Antibody variants against a bacterial citrate lyase acyl carrier protein

The target is bacterial citrate lyase acyl carrier protein: MEIYNKGIAGTLESSDAMITVEPNESGIELYVDSVVMNVYGRQIKELILKTLATLEVAKAKVTVIDKGALECTLKARLECAVYRSCDASRKNIPWENI

The starting antibody Fv, with VH and VL each numbered sequentially, is: VH: QVQLQESGPGLVKPSETLSLTCTVSGFGEDHRQWHWVRQAPGKGLEWLGVINNSERTYYNTPFTSRLTISVDTSKNQFSLKLSSVTAADTAVYYCARSEFDAIDHWGQGTLVTVSS VL: EIVLTQSPDFQSVTPKEKVTITCRASQSVGTFLHWYQQKPDQSPKLLIKHASTLLSGIPSRFSGSGSGTDFTLTINSLEAEDAATYYCQQNFDGPWTFGQGTKLEIK

The two are predicted to dock like this:
């Protein structure tokens, strides 16, 4: 999938994560700030990278601000953010009319 | 521009607590982490630990029982306490900052000598 | 703990030559590998983050490449001021670790 614009999903509330996906010129740039970084930092990074690979995202800047989200929540927020960022036709859709 | 400056005693007796303070300009931004790194004379860099703006810490494994990193946002400072020091703790101590990832700003370093 | 092994430990090089320093990780770190320069009696300075992203103000003769376990720092045309010790560092997993360092001397 191609990343055309900024896509955001999630919140900064407890047990959630906010994920931002943006275009990048080359490869994946991943930035993670997690309240559980000292225990699950590697696992969070691996989950994000694996999910991007499954979605066939080759170039993106991804920012994850994790407030203790479950793995399934992290994956769902990332997928949603990617979806919101990759559909160039959605840039022109008046969302208030849907 | 972010600046970091270490301060504290340059000489500490064995078995006592090494105590340092880092004064930081620009302390309050999200996603920044505050590190202590040391370098024994003629040796490489050794990461000691980190504290973030939510006061969560992570310490390198050898130091988990001896190391305390804390923050005082009202003074724009974070600090290091290393208990039960020996001559092996003699090093230049750096305070440093990262934003999400790599350590992008370093203090000048301060030499702490552990000697009777 | 992820161990970073640099090669060589020491190199004496002539100005204007190309220099290559390698860093090998004991486990994959993705692109969470960063390079620092430390000149004698100075603090370390970040050169490259995320394997290949050159920091603003760093001369373009510096470049980095690699992902996973094998990484390279390259100095294309060495300058006398590049005499320093170079460190790789990973933050893919805690604890954060540094390579043992590579000392470059200029002749």
């Amino acid at each position: 999938m191609e990343i055309y614009n900024k896509g955001i999903a999630g919140t900064l509330e407890s047990s959630d994560a906010m994920i931002t996906v943006e275009p990048n010129e080359s490869g994946i740039e991943l930035y993670v700030d997690s309240v559980v970084m000292n225990v699950y930092g590697r696992q969070i990074k691996e989950l994000i990278l694996k999910t991007l690979a499954t979605l066939e995202v080759a170039k993106a800047k991804v920012t994850v601000i994790d407030k203790g989200a479950l793995e399934c929540t992290l994956k769902a927020r990332l997928e949603c953010a990617v979806y919101r960022s990759c559909d160039a036709s959605r840039k022109n859709i008046p969302w208030e009319n849907i | 521009q972010v600046q970091l400056q270490e301060s504290g005693p340059g000489l500490v007796k064995p078995s006592e607590t090494l105590s340092l303070t880092c004064t930081v300009s620009g302390f309050g931004e999200d996603h920044r982490q505050w590190h202590w790194v040391r370098q024994a004379p003629g040796k490489g860099l050794e990461w000691l630990g980190v504290i973030n703006n939510s006061e969560r810490t992570y310490y390198n494994t050898p130091f988990t029982s001896r190391l305390t990193i804390s923050v005082d946002t009202s003074k724009n400072q974070f600090s290091l306490k290393l208990s039960s020091v020996t001559a092996a703790d003699t090093a230049v101590y750096y305070c440093a900052r990262s934003e999400f990832d790599a350590i992008d700003h370093w203090g000048q370093g301060t030499l702490v000598t552990v000697s009777s | 703990e992820i161990v970073l092994t640099q090669s060589p430990d020491f190199q004496s090089v002539t100005p204007k030559e190309k220099v290559t320093i390698t860093c090998r990780a004991s486990q994959s770190v993705g692109t969470f590998l960063h390079w620092y320069q430390q000149k004698p009696d100075q603090s370390p300075k970040l050169l490259i983050k995320h394997a290949s992203t050159l920091l603003s103000g760093i001369p373009s003769r510096f470049s980095g490449s690699g992902s996973g376990t094998d990484f390279t720092l390259t100095i294309n045309s060495l300058e006398a001021e590049d005499a320093a010790t170079y460190y790789c560092q990973q933050n893919f997993d805690g604890p954060w670790t540094f390579g043992q360092g590579t000392k470059l001397e200029i002749k």

All structures, and all verdicts on whether binding rises, falls or holds steady, are computed rather than measured.

Trial 1 makes the change VL D93A in CDR-L3, which is expected to hurt binding. In the starting design, the aspartate lies against target R42 and forms a salt bridge with it. Alanine has neither the charge nor the reach to do this, which probably explains the loss, although the variant cannot be placed reliably on the target. The starting design remains the parent, the best design so far and the basis for the next change.

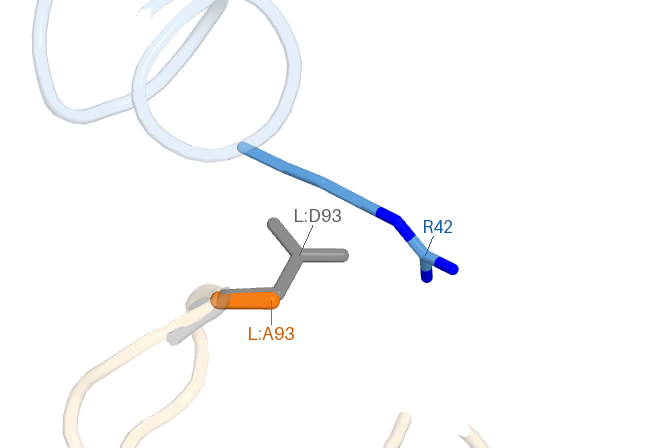
VL D93A near target R42, overlaid on the parent's pose, with the old side chain gray, the new one orange and the target blue. In every panel, a dashed line is a polar contact in that particular model; a bond that most other predictions lack is treated as absent in the text.

Trial 2 combines VH F100V/VL K49L, in CDR-H3 and the framework respectively, and the variant is predicted to bind far more weakly. The ring of VH F100 rests on target strand residues Y31, V32, D33 and T63, whereas VL K49 only grazes target Y31. Losing the broad ring is the likelier cause, but neither change is tested alone and the variant's pose is uncertain. Both are discarded.

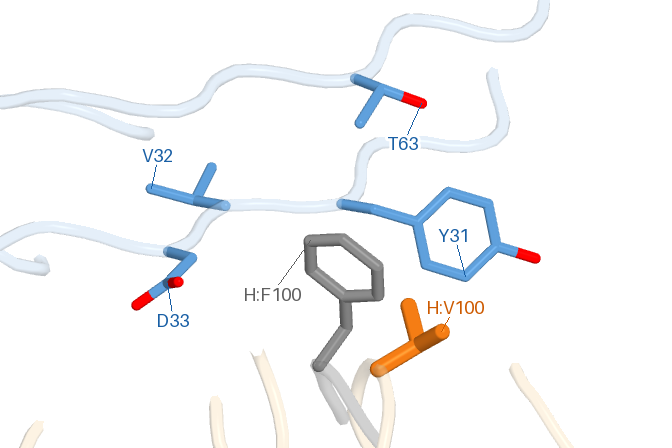
VH F100V, overlaid on the parent's pose, with target Y31, V32, D33 and T63.

In trial 3, VL Q27W in CDR-L1 leaves predicted binding about the same. Glutamine and tryptophan each just brush target R42, so the added bulk appears to find no useful surface. Glutamine stays.

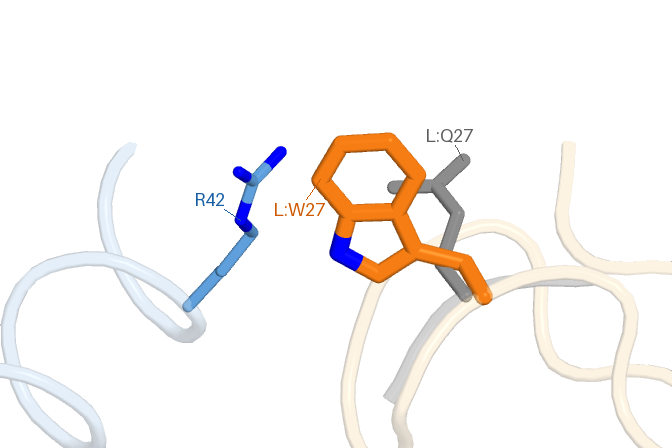
VL Q27W with target R42.

Trial 4 introduces VL G30Y in the same loop, and it is expected to help. Glycine has no lasting contact with the target, while tyrosine lies against L49 on a target helix. VL H50 also gains a contact with target E29. Covering a hydrophobic leucine with a ring plausibly supplies the benefit, and this variant becomes the parent.

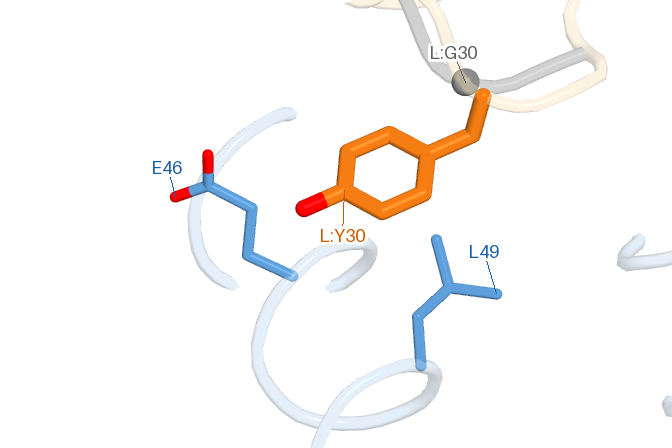
VL G30Y with target E46 and L49.

Trial 5, VH R56N in CDR-H2, is predicted to make little difference. In this parent the arginine only skims target V35 and N38. With asparagine, a backbone hydrogen bond forms to target N38, apparently exchanging one modest interaction for another. The change is not kept.

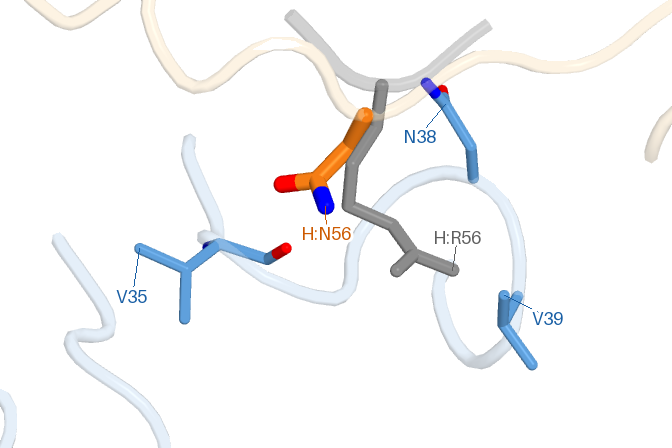
VH R56N with target V35, N38 and V39.

In trial 6, VH Y58F in CDR-H2 is expected to preserve binding. Either ring sits against target N38, suggesting that the tyrosine hydroxyl contributes little. The parent is retained.

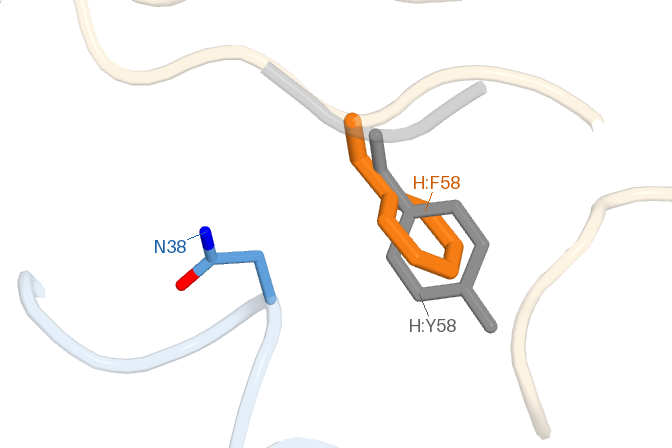
VH Y58F with target N38.

Trial 7 tests VH D101E in CDR-H3, and predicted binding holds level. Aspartate contacts target Y31, while the longer glutamate reaches target M37 and forms a salt bridge with target K45. Meanwhile, VL T31 loses its hydrogen bond to the backbone of target I28, and VL H50 loses its contact with target E29. These losses may cancel the value of the new charge pair, and aspartate stays.

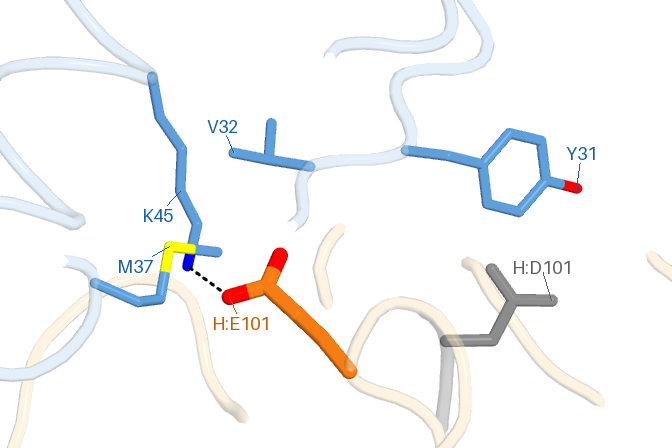
VH D101E with target Y31, V32, M37 and K45.

Trial 8 pairs VH N52S/R56L in CDR-H2, with no appreciable effect on predicted binding. Serine gives up the asparagine's faint contact with target S34, and leucine settles against target V35 more fully than arginine does. Leucine suits a valine neighbor, but the pair offers no net advantage and is set aside.

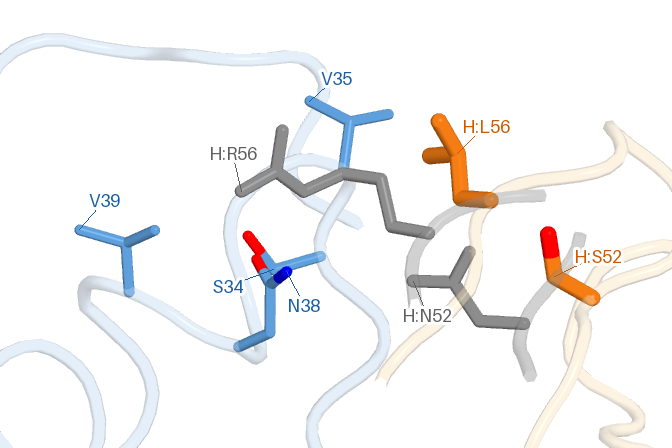
VH N52S/R56L with target S34, V35, N38 and V39.

In trial 9, the CDR-L1 variant VL Y30H is predicted to bind about as well as the parent. Histidine still lies against target L49, although VH D101 loses its contact with target Y31. A smaller, more polar ring thus seems sufficient to cover the leucine. Tyrosine is carried forward.

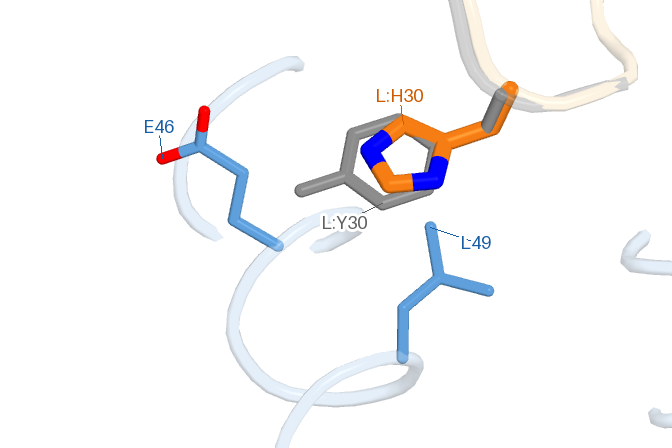
VL Y30H with target E46 and L49.

Trial 10 makes VH S54Q in CDR-H2, which is expected to be neutral. Neither side chain engages the target consistently, so exchanging one polar group for another probably matters little here. The parent stands.

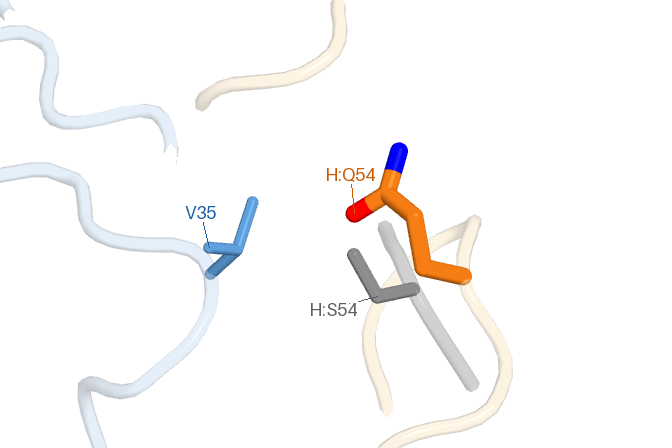
VH S54Q with target V35.

Trial 11 places VL G94L in CDR-L3, and the variant is predicted to bind more tightly. Where glycine makes no stable contact, leucine reaches N38 on a target helix. Even a polar residue offers surface for close packing, and the added contact is a likely source of the gain. Replacing glycine may also stiffen the loop. This variant becomes the parent.

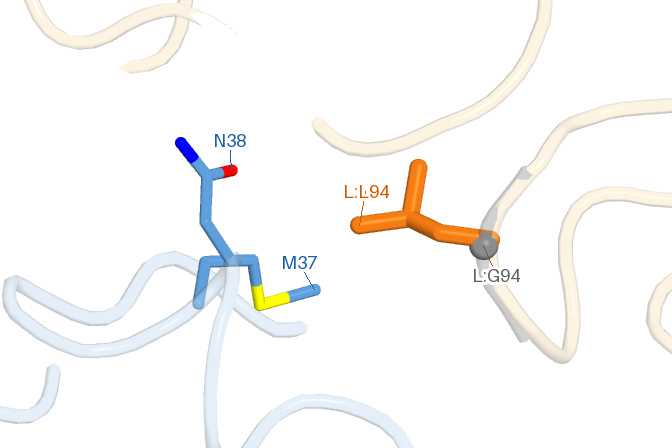
VL G94L with target M37 and N38.

In trial 12, VH R56Y in CDR-H2 leaves predicted binding essentially unchanged. The arginine's hydrogen bond to the backbone of target V35 gives way to a backbone hydrogen bond with target N38 and packing against target V39. New hydrogen bonds join VH Q33 to target N38 and VH N52 to the backbone of target V35, and VL K49 meets target Y31. However, VH H31 parts from target I65, and VH T57 loses its backbone hydrogen bond to target N38. The rearrangement seems to balance out, and arginine is kept.

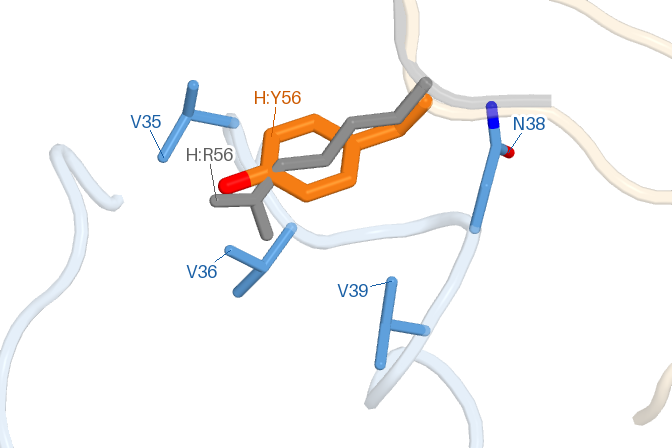
VH R56Y, with the parent overlaid on the variant's pose, beside target V35, V36, N38 and V39.

Trial 13, VH H31S in CDR-H1, is expected to hurt. Histidine hydrogen-bonds to target D33 and rests against both it and target I65, whereas serine scarcely reaches D33. VH Q33 and VH R56 gain hydrogen bonds to target N38, but backbone hydrogen bonds from VH T57 to target N38 and from VL F92 to target K45 disappear. Serine is probably too short to replace a ring that both bonds and packs, and the parent keeps histidine.

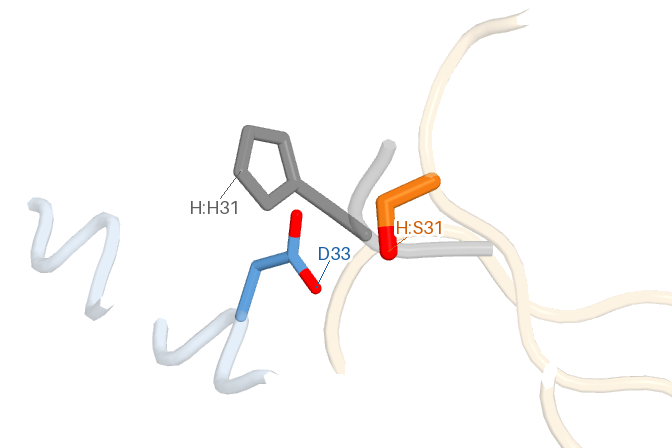
VH H31S, with the parent overlaid on the variant's pose, beside target D33.

Trial 14 joins VH R32V/VL N91S, in CDR-H1 and CDR-L3, and the variant is predicted to bind more tightly. Neither residue at VH 32 has a persistent target contact, and VL 91 keeps its backbone hydrogen bond to target K45. The contacts do not explain the gain, nor can either change be credited alone. Both pass into the parent.

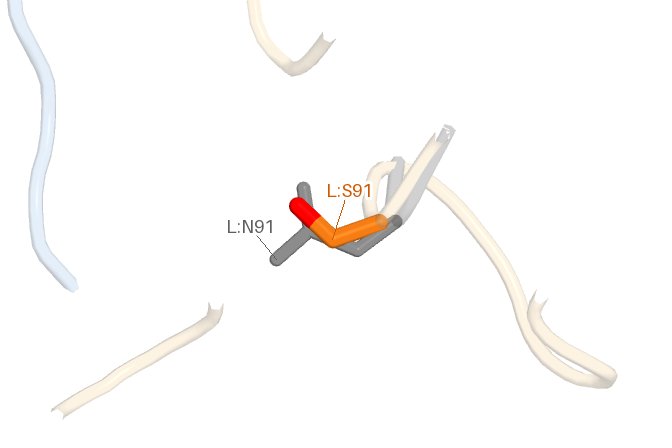
VL N91S, with no target residue near enough to be drawn.

In trial 15, VH A102V in CDR-H3 is expected to help. Alanine makes no regular contact, while valine lightly touches target Y31, and VL K49 gains a hydrogen bond to that same tyrosine. With so little direct contact, the branched side chain may act by positioning its neighbors. The change is kept.

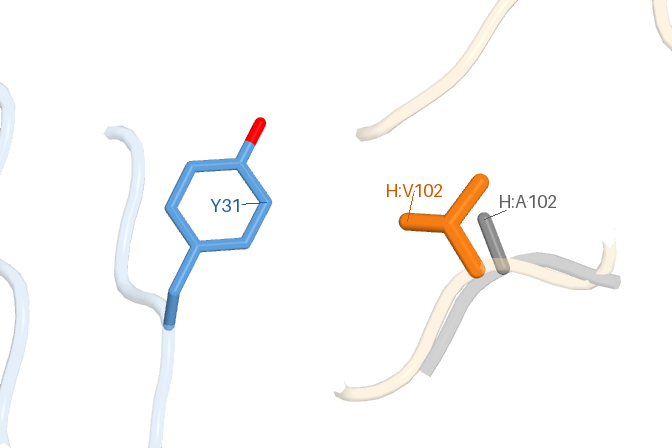
VH A102V with target Y31.

The best design overall carries VH R32V/A102V and VL G30Y/N91S/G94L. It has a confidently modelled interface and is predicted to bind far more tightly than the starting design. Its sequence is: VH: QVQLQESGPGLVKPSETLSLTCTVSGFGEDHVQWHWVRQAPGKGLEWLGVINNSERTYYNTPFTSRLTISVDTSKNQFSLKLSSVTAADTAVYYCARSEFDVIDHWGQGTLVTVSS VL: EIVLTQSPDFQSVTPKEKVTITCRASQSVYTFLHWYQQKPDQSPKLLIKHASTLLSGIPSRFSGSGSGTDFTLTINSLEAEDAATYYCQQSFDLPWTFGQGTKLEIK

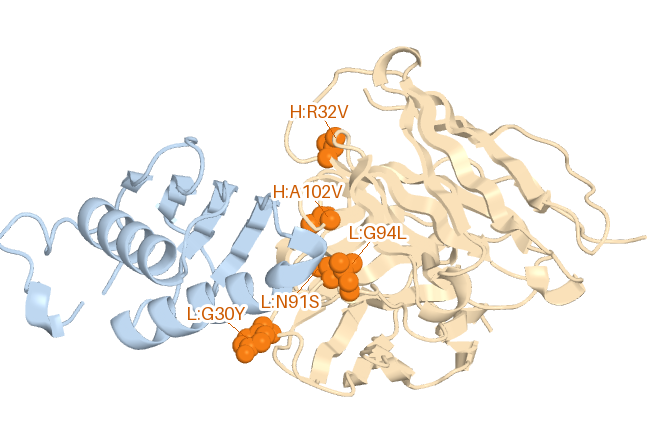
The whole final complex, with the target pale blue, the binder pale orange and side chains that differ from the start shown as orange spheres.

Against the target's strands, the predictions favor rings: VH F100 across target Y31, V32, D33, T63 and I65, and VH H31 hydrogen-bonded to target D33. They also favor valine over alanine at VH 102, beside target Y31. On the target's helical surface, they favor an acidic VL D93 opposite R42, a ring such as tyrosine or histidine at VL 30 against L49, and leucine at VL 94 against N38. VL F32 and VL F92 also pack around target K45, though neither is varied. VH V32 and VL S91 are supported only as a pair.

The changes to avoid are those that shrink side chains at established contacts: VL D93A, VH H31S and, at least in combination with VL K49L, VH F100V. The substitutions tried at VL 27 and at VH 52, 54, 56, 58 and 101 are tolerated but bring no predicted gain, even when they add a hydrogen bond or salt bridge. Overall, the predictions favor keeping the central rings and the charge pair with target R42 while extending small residues toward nearby target surface.